Side-chain changes in a nanobody designed against TerB

A phenylalanine in the C-terminal loop set an aromatic ring beside the helices that formed most of the site. The target was the tellurite resistance protein TerB from Flavobacteriaceae, possibly a single domain of it, and the binder was a nanobody. All structures and binding changes reported here were predicted by computation, and none was observed experimentally.

Target sequence: MEFTLSEKLAMVHIIDSVIIADGEVHKGEINTLSKLMNIIDFDSNFIVQARTIDIEQSIRILSDMTPIKKSELAIILEEVAISDGYIHEKENDIMKHVFSAIGFVH

Starting nanobody: EVQLVESGGGTVQPGGSLRLSCEVSGTGYRFRSLGWDRQAPGKQRELVATITSGGYTMYADSVKGRFAISRDKDKNTVYLEMNNLKPEDTAVYYCDVTATGFGGWRLHYSWGQGTQVTVSS

Folding the sequences together gives this model.
């Protein structure tokens, strides 16, 4: 399965927003970036580009994906939450919002 | 490597109910999501429902409010409660799993052999 460029940028934007939310870089966040590079095939230039997209545009792009792509994103987002080792309330709110936008409920 | 054993299919009248189950096993994998796909004659396979290891669920629009997915975390078993069944629900239903290896980050997909669900008067 291949994500489009805009889908990749939107995914990276969301995950970057979660990583930066507490202002600290954790060991789990480094591990998360490694997982993303393997799953969605991106490099550090994607991170810079992703930061130029607003959150609303990113969520819209992700909500338009196929169900299979949304399922993959849900797995990635859960892995991000686990690998952080520390779940901030802002991180939890961002994740819940994205899950809802892609059709996943808890 | 990954083994999936589906059960619970059958023939019912419209408005009837069925419960599908799928037992998933395999060494060397971490199961990230479990779910159900279906394929009706002459149609493409479609996602019916999925549940992530974190408990998040997603349903196809055509089954929302009628079907309920759940899992038994202790046994890696996934269930699909199908209520108010309609003729258009007639299909082969496949259990699916998305997994990662312990040392890898690549997603692996597996499907069972399928179980027939037939809704007819």
């Amino acid at each position: 399965m291949e994500f489009t460029l805009s889908e990749k940028l939107a995914m990276v934007h969301i995950i970057d927003s979660v990583i930066i939310a507490d202002g600290e870089v954790h060991k789990g966040e480094i591990n998360t970036l490694s997982k993303l590079m393997n799953i969605i095939d991106f490099d550090s230039n994607f991170i810079v580009q992703a930061r130029t997209i607003d959150i609303e545009q990113s969520i819209r792009i992700l909500s338009d994906m196929t169900p299979i792509k949304k399922s993959e994103l849900a797995i990635i987002l859960e892995e991000v939450a686990i690998s952080d080792g520390y779940i901030h309330e802002k991180e939890n709110d961002i994740m819940k919002h994205v899950f809802s936008a892609i059709g996943f409920v808890h | 490597e990954v083994q999936l054993v589906e059960s619970g299919g059958g023939t019912v009248q419209p408005g009837g109910s069925l419960r599908l189950s799928c037992e998933v096993s395999g060494t060397g994998y971490r199961f990230r999501s479990l779910g159900w796909d279906r394929q009706a004659p002459g149609k493409q396979r479609e996602l019916v429902a999925t549940i992530t290891s974190g408990g998040y669920t997603m349903y196809a629009d055509s089954v929302k409010g009628r079907f309920a997915i759940s899992r038994d975390k202790d046994k890696n078993t996934v269930y699909l409660e199908m209520n108010n069944l309609k003729p258009e629900d007639t299909a082969v239903y496949y259990c699916d799993v998305t997994a990662t290896g312990f040392g890898g980050w690549r997603l692996h997909y597996s499907w069972g052999q399928g179980t027939q669900v037939t809704v007819s008067s």

Residues were numbered sequentially along each chain. Initially, the binder's CDR2 lay against that phenylalanine, Phe104, and target Glu78, while CDR1 and CDR3 met target Ile75 and its helical neighbours. Each mutant was made from, and compared with, the best design so far, termed the incumbent.

Mutant R32Y/W105F was predicted to behave as a poorer binder. In CDR1, Arg32 had packed against target Ile75 and formed a salt bridge with Glu79, whereas tyrosine made no lasting contact. In CDR3, position 105 moved from target Lys35 to Leu36, Ile39 and Ile76. Losing the charge pair probably outweighed this hydrophobic packing.

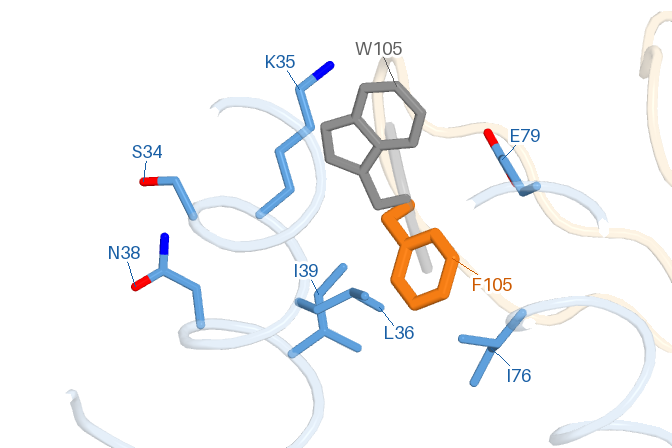
W105F near target Lys35, Leu36, Ile39 and Ile76, with the old side chain gray, the new one orange and target residues blue. Throughout, dashed lines are the polar contacts of just the one model drawn; the description keeps to bonds found in a majority of the models.

In the R30G/R32Q mutant, predicted recognition of the target was poorer. Binder Gln32 still reached target Ile75 but could not form a salt bridge with Glu79, and Gly30 gave up a marginal contact with Glu79 and Ile82. This acidic edge appeared to prefer a positive partner.

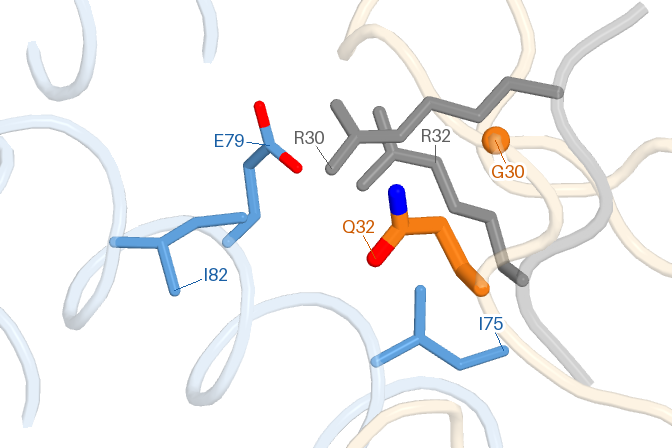
R30G and R32Q with target Ile75, Glu79 and Ile82.

With S33A/W105F, predicted affinity was neither gained nor lost. Alanine in CDR1 rested on target Ile75 as serine had, suggesting that the hydroxyl was dispensable. Binder Phe105 spread from target Lys35 to Thr32, Leu36, Ile39 and Glu79 without evident benefit, and the starting design remained the incumbent.

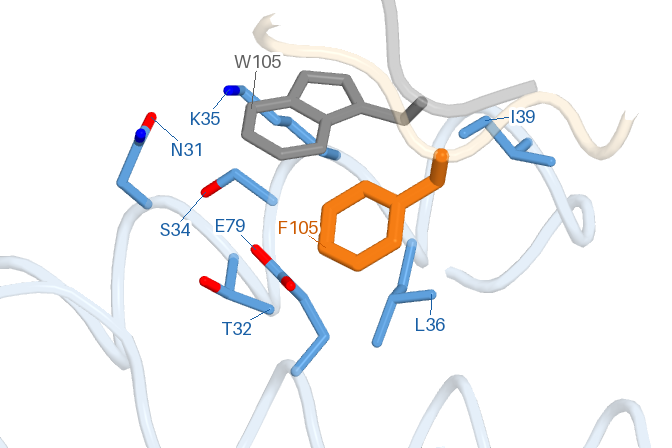
W105F with target Thr32, Lys35, Leu36, Ile39 and Glu79.

For R30W/Y56R, the prediction was severe impairment. No reliable binding pose emerged, so the new contacts were unknown. Binder Arg30 had only grazed the target, but Tyr56 in CDR2 had covered target Phe99, Phe104, Val105 and His106. Placing a charge on that largely nonpolar patch was the likelier cause.

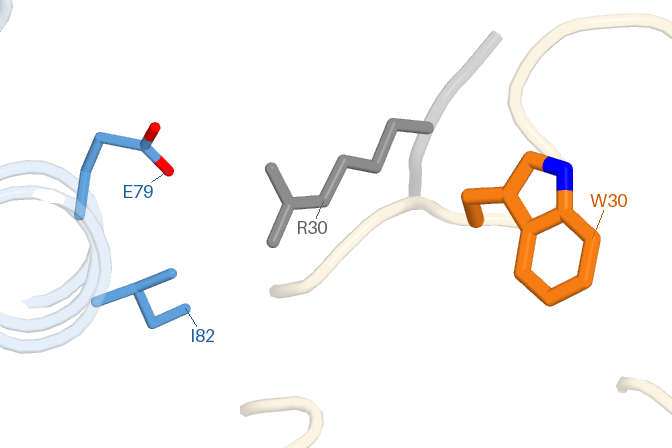
R30W, laid onto the earlier design's pose, near target Glu79 and Ile82.

G54H/Y56H was predicted to leave the incumbent by far the better binder. This mutant also could not be placed with confidence. In CDR2, the backbone of Gly54 had hydrogen-bonded to target Glu78 and His106. Histidine there may have fitted poorly, or the smaller, more polar ring at 56 may have failed to replace tyrosine.

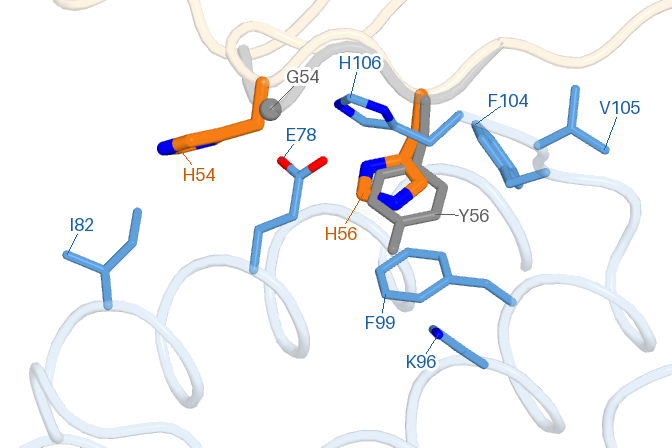
G54H and Y56H with target Glu78, Phe99, Phe104 and His106.

In the G54L/T57A mutant, the binder's modelled hold on the target was stronger. Leu54 kept glycine's backbone hydrogen bonds and added packing against target Glu78, Ile87 and Met95. Binder Ala57 preserved the main-chain bond to target Val105, and Ser53 gained a backbone bond to Glu78, although some CDR2 contacts with the target's terminal loop lapsed. Covering unused hydrophobic surface with leucine plausibly explained the gain. Both changes were carried forward in the new incumbent.

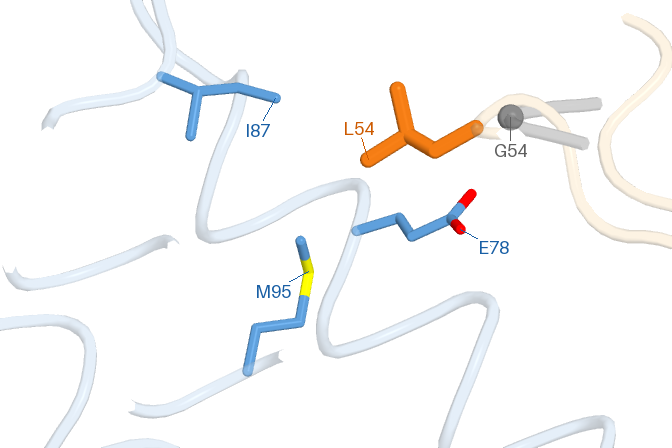
G54L with target Glu78, Ile87 and Met95.

Mutant W105F/H108Y was computed to bind about as well as the incumbent. In this background, binder Trp105 already lay across target Thr32, Lys35, Leu36, Ile39, Ile76 and Glu79, and phenylalanine covered the same surface. Neither residue at CDR3 position 108 engaged the target consistently. The changes were not retained.

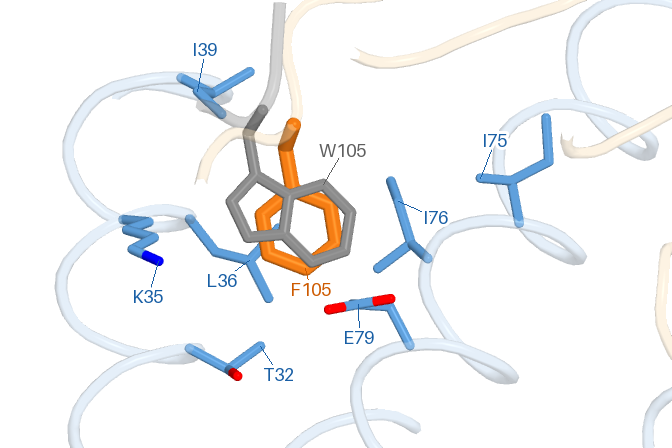
W105F with target Thr32, Lys35, Leu36, Ile39, Ile76 and Glu79.

In the R32N/T52D mutant, predicted recognition was much poorer, and no dependable pose was found. Binder Thr52 had hydrogen-bonded to target Glu78 and packed against Phe104. Aspartate would set a negative charge beside that glutamate, while asparagine at 32 would forfeit the salt bridge to target Glu79. Either could have contributed.

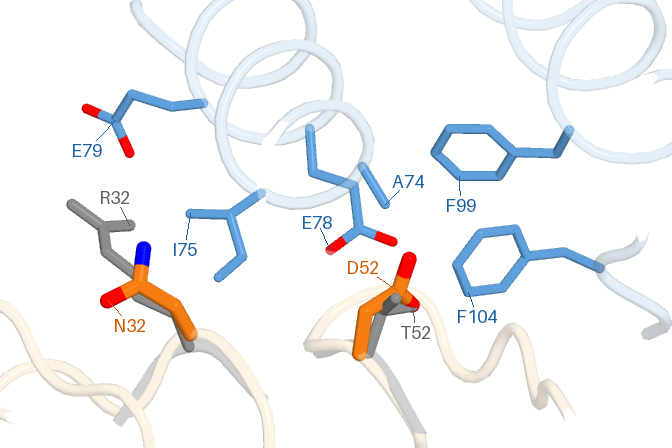
R32N and T52D, laid onto the earlier design's pose, near target Ile75, Glu78, Glu79 and Phe104.

As a result of R30S/L54N, predicted affinity fell. Binder Arg30 formed a salt bridge with target Glu79 in the incumbent, and serine lost it. Asn54 hydrogen-bonded to target Glu78 but no longer reached Ile87 or Met95. The polar contact apparently did not repay these combined losses.

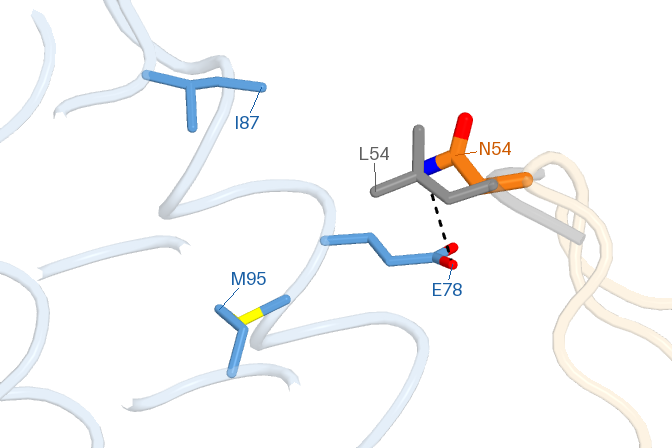
L54N with target Glu78, Ile87 and Met95.

The forecast for L54K/Y56F was impairment. Binder Lys54 lay against target Glu78 without forming a salt bridge and gave up Ile87 and Met95. Phe56 retained tyrosine's contacts with target Phe99, Phe104 and His106. Lost nonpolar packing at 54 was the more visible explanation, though the missing hydroxyl at 56 may also have mattered.

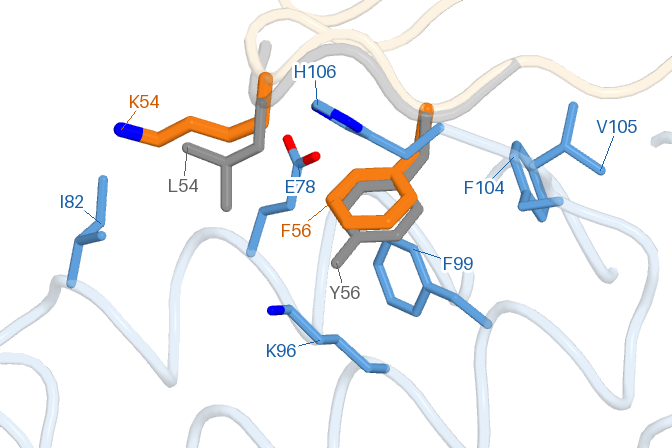
L54K and Y56F with target Glu78, Phe99, Phe104 and His106.

L54S/Y56R was expected to leave the incumbent far ahead as a binder. Its pose was too uncertain to interpret. Serine was presumably too short and polar to cover target Ile87 and Met95, and arginine ill suited to Phe99 and Phe104, so CDR2 would have lost hydrophobic support at both positions.

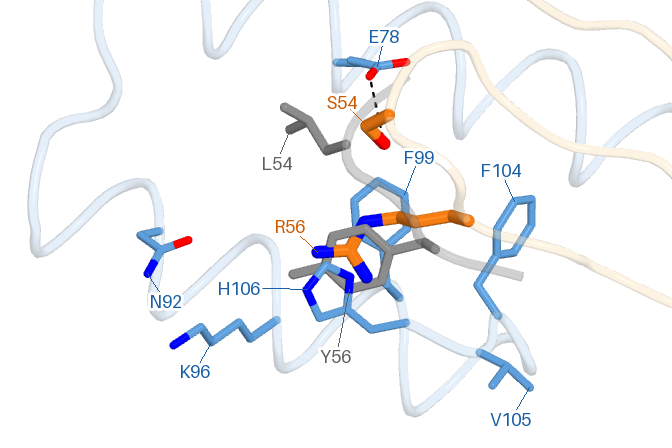
L54S and Y56R with target Glu78, Phe99, Phe104 and His106.

In the W105F/Y109H mutant, the computed hold on the target was essentially unchanged. In CDR3, His109 kept tyrosine's hydrogen bond to target Glu72 and also packed against it. Binder Phe105 drew away from target Leu36, Ile39 and Ile76 with no net penalty, suggesting a tolerant surface. The incumbent stood.

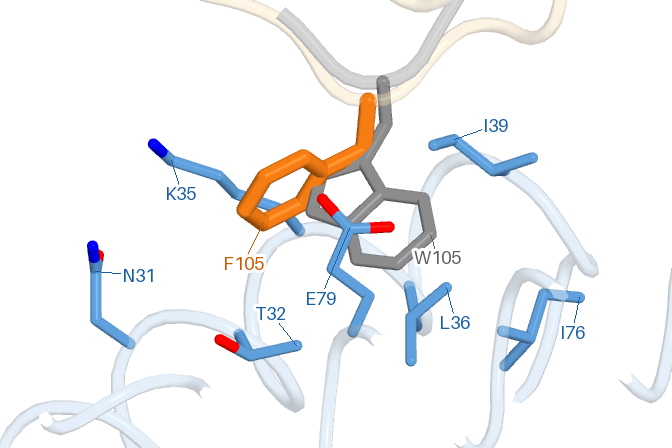
W105F with target Thr32, Lys35, Leu36, Ile39, Ile76 and Glu79.

Mutant Y56F/A57Y behaved in the model as a compromised binder. Phe56 held the same target residues as before, and Tyr57 kept the main-chain bond while adding packing on target Val105 and His106. However, binder Leu54 lost target Met95, Met58 lost Lys70, and Ser53 exchanged its backbone bond to Glu78 for a side-chain one. A small shift of CDR2, caused by either change, may have been responsible.

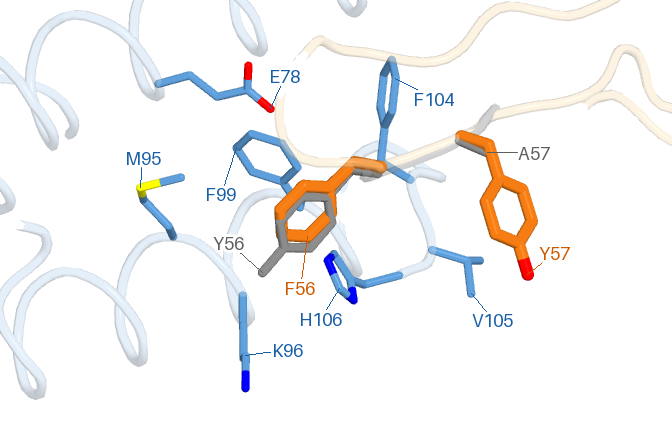
Y56F and A57Y with target Met95, Phe99, Phe104, Val105 and His106.

In the T98I/W105F mutant, predicted recognition was better. In CDR3, Ile98 kept threonine's contact with target Ile75 and extended to Ile68, while Phe105 matched the footprint of tryptophan. Binder Tyr109 also reached target Ile68, Leu107 reached Met1, and Tyr56 reached Lys96. Because W105F had appeared in several neutral mutants, a nonpolar side chain between the target's isoleucines was the likelier source of the gain, although it was not tested alone. This mutant became the incumbent, with both changes retained.

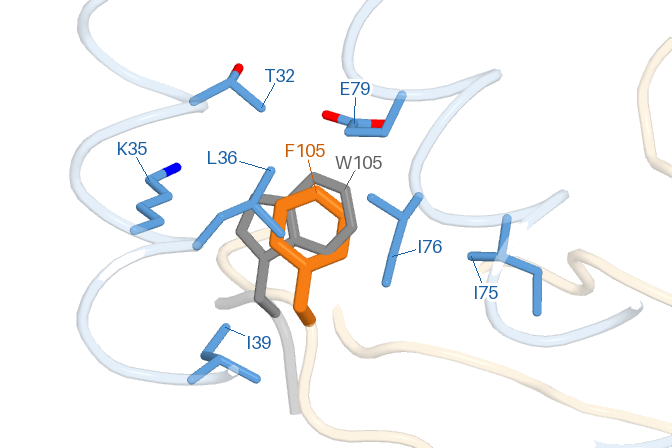
W105F with target Thr32, Lys35, Leu36, Ile39, Ile76 and Glu79.

With R30K/L107W, predicted affinity stayed about level. Binder Lys30 did not maintain the salt bridge to target Glu79, despite its charge. In CDR3, Trp107 kept target Glu72 and traded Met1 for Ile75 and Ile76, while binder Ser33, Ser53 and Leu54 shed contacts. Gains and losses may have cancelled, and the incumbent was kept.

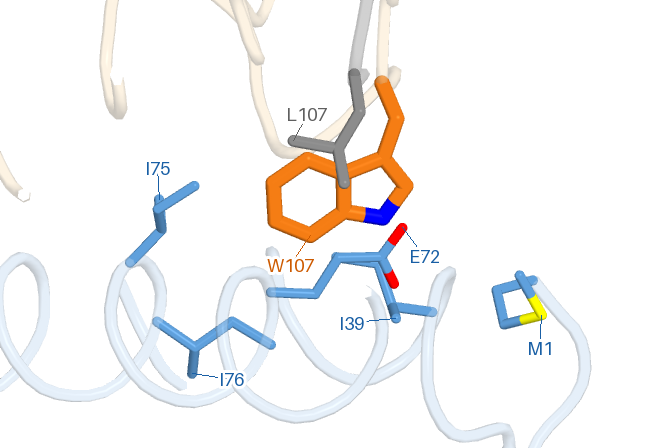
L107W with target Met1, Glu72, Ile75 and Ile76.

Y56H/I98L carried a prediction of severe impairment. Binder His56 stayed on target Phe99, Phe104 and His106, lost Lys96 and hydrogen-bonded to Glu78, while neighbouring Leu54 came away from Ile87 and Met95. Binder Leu98 kept target Ile75 but exchanged Ile68 for Ser71. Hydrophobic packing thus appeared to loosen in both CDR2 and CDR3.

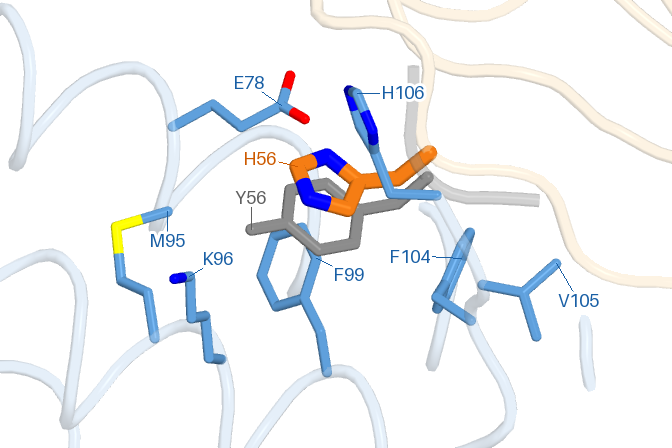
Y56H with target Glu78, Met95, Lys96, Phe99, Phe104 and His106.

Y56V/L107E was predicted to leave the incumbent much the better binder, and yielded no trustworthy pose. Valine was probably too small to replace the ring on target Phe99 and Phe104. Glutamate at binder position 107, where leucine had touched target Met1 and Glu72, risked repulsion from the latter.

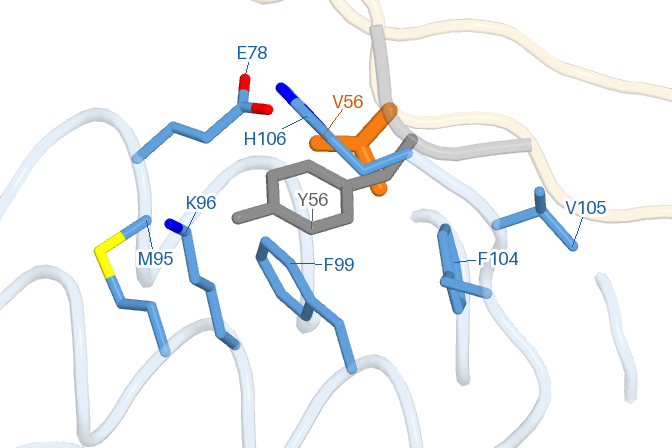
Y56V with target Lys96, Phe99, Phe104 and His106.

The best design overall carried G54L/T57A/T98I/W105F. It was predicted to bind far better than the starting nanobody, through a confidently modelled interface.

Final nanobody: EVQLVESGGGTVQPGGSLRLSCEVSGTGYRFRSLGWDRQAPGKQRELVATITSLGYAMYADSVKGRFAISRDKDKNTVYLEMNNLKPEDTAVYYCDVIATGFGGFRLHYSWGQGTQVTVSS

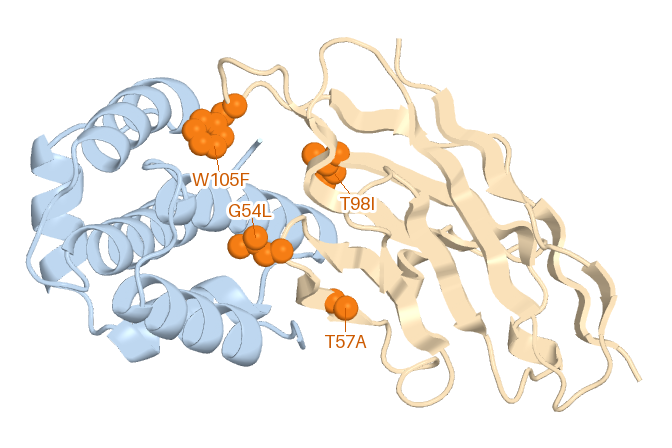
The whole final complex, with the target pale blue, the binder pale orange and side chains differing from the start as orange spheres.

Taken together, the predictions favored a hydrophobic interface bordered by partners for the target's glutamates. In the binder, this meant tyrosine at 56 over target Phe99 and Phe104, leucine at 54 against Ile87 and Met95, and isoleucine at 98 between Ile68 and Ile75. Arginines at 32 and, less critically, 30 faced target Glu79, while Thr52 and Ser53 hydrogen-bonded to Glu78. Position 57 bonded to target Val105 through its backbone, so a small residue sufficed. Either tryptophan or phenylalanine served at 105, and either tyrosine or histidine at 109.

The predictions disfavored removing the charge at binder position 32, putting polar residues in place of Leu54, and introducing acids near target Glu72 or Glu78. Every mutant that replaced binder Tyr56 had weaker predicted binding, with phenylalanine the least damaging. Because all changes were made in pairs, these preferences for individual positions remained inferences.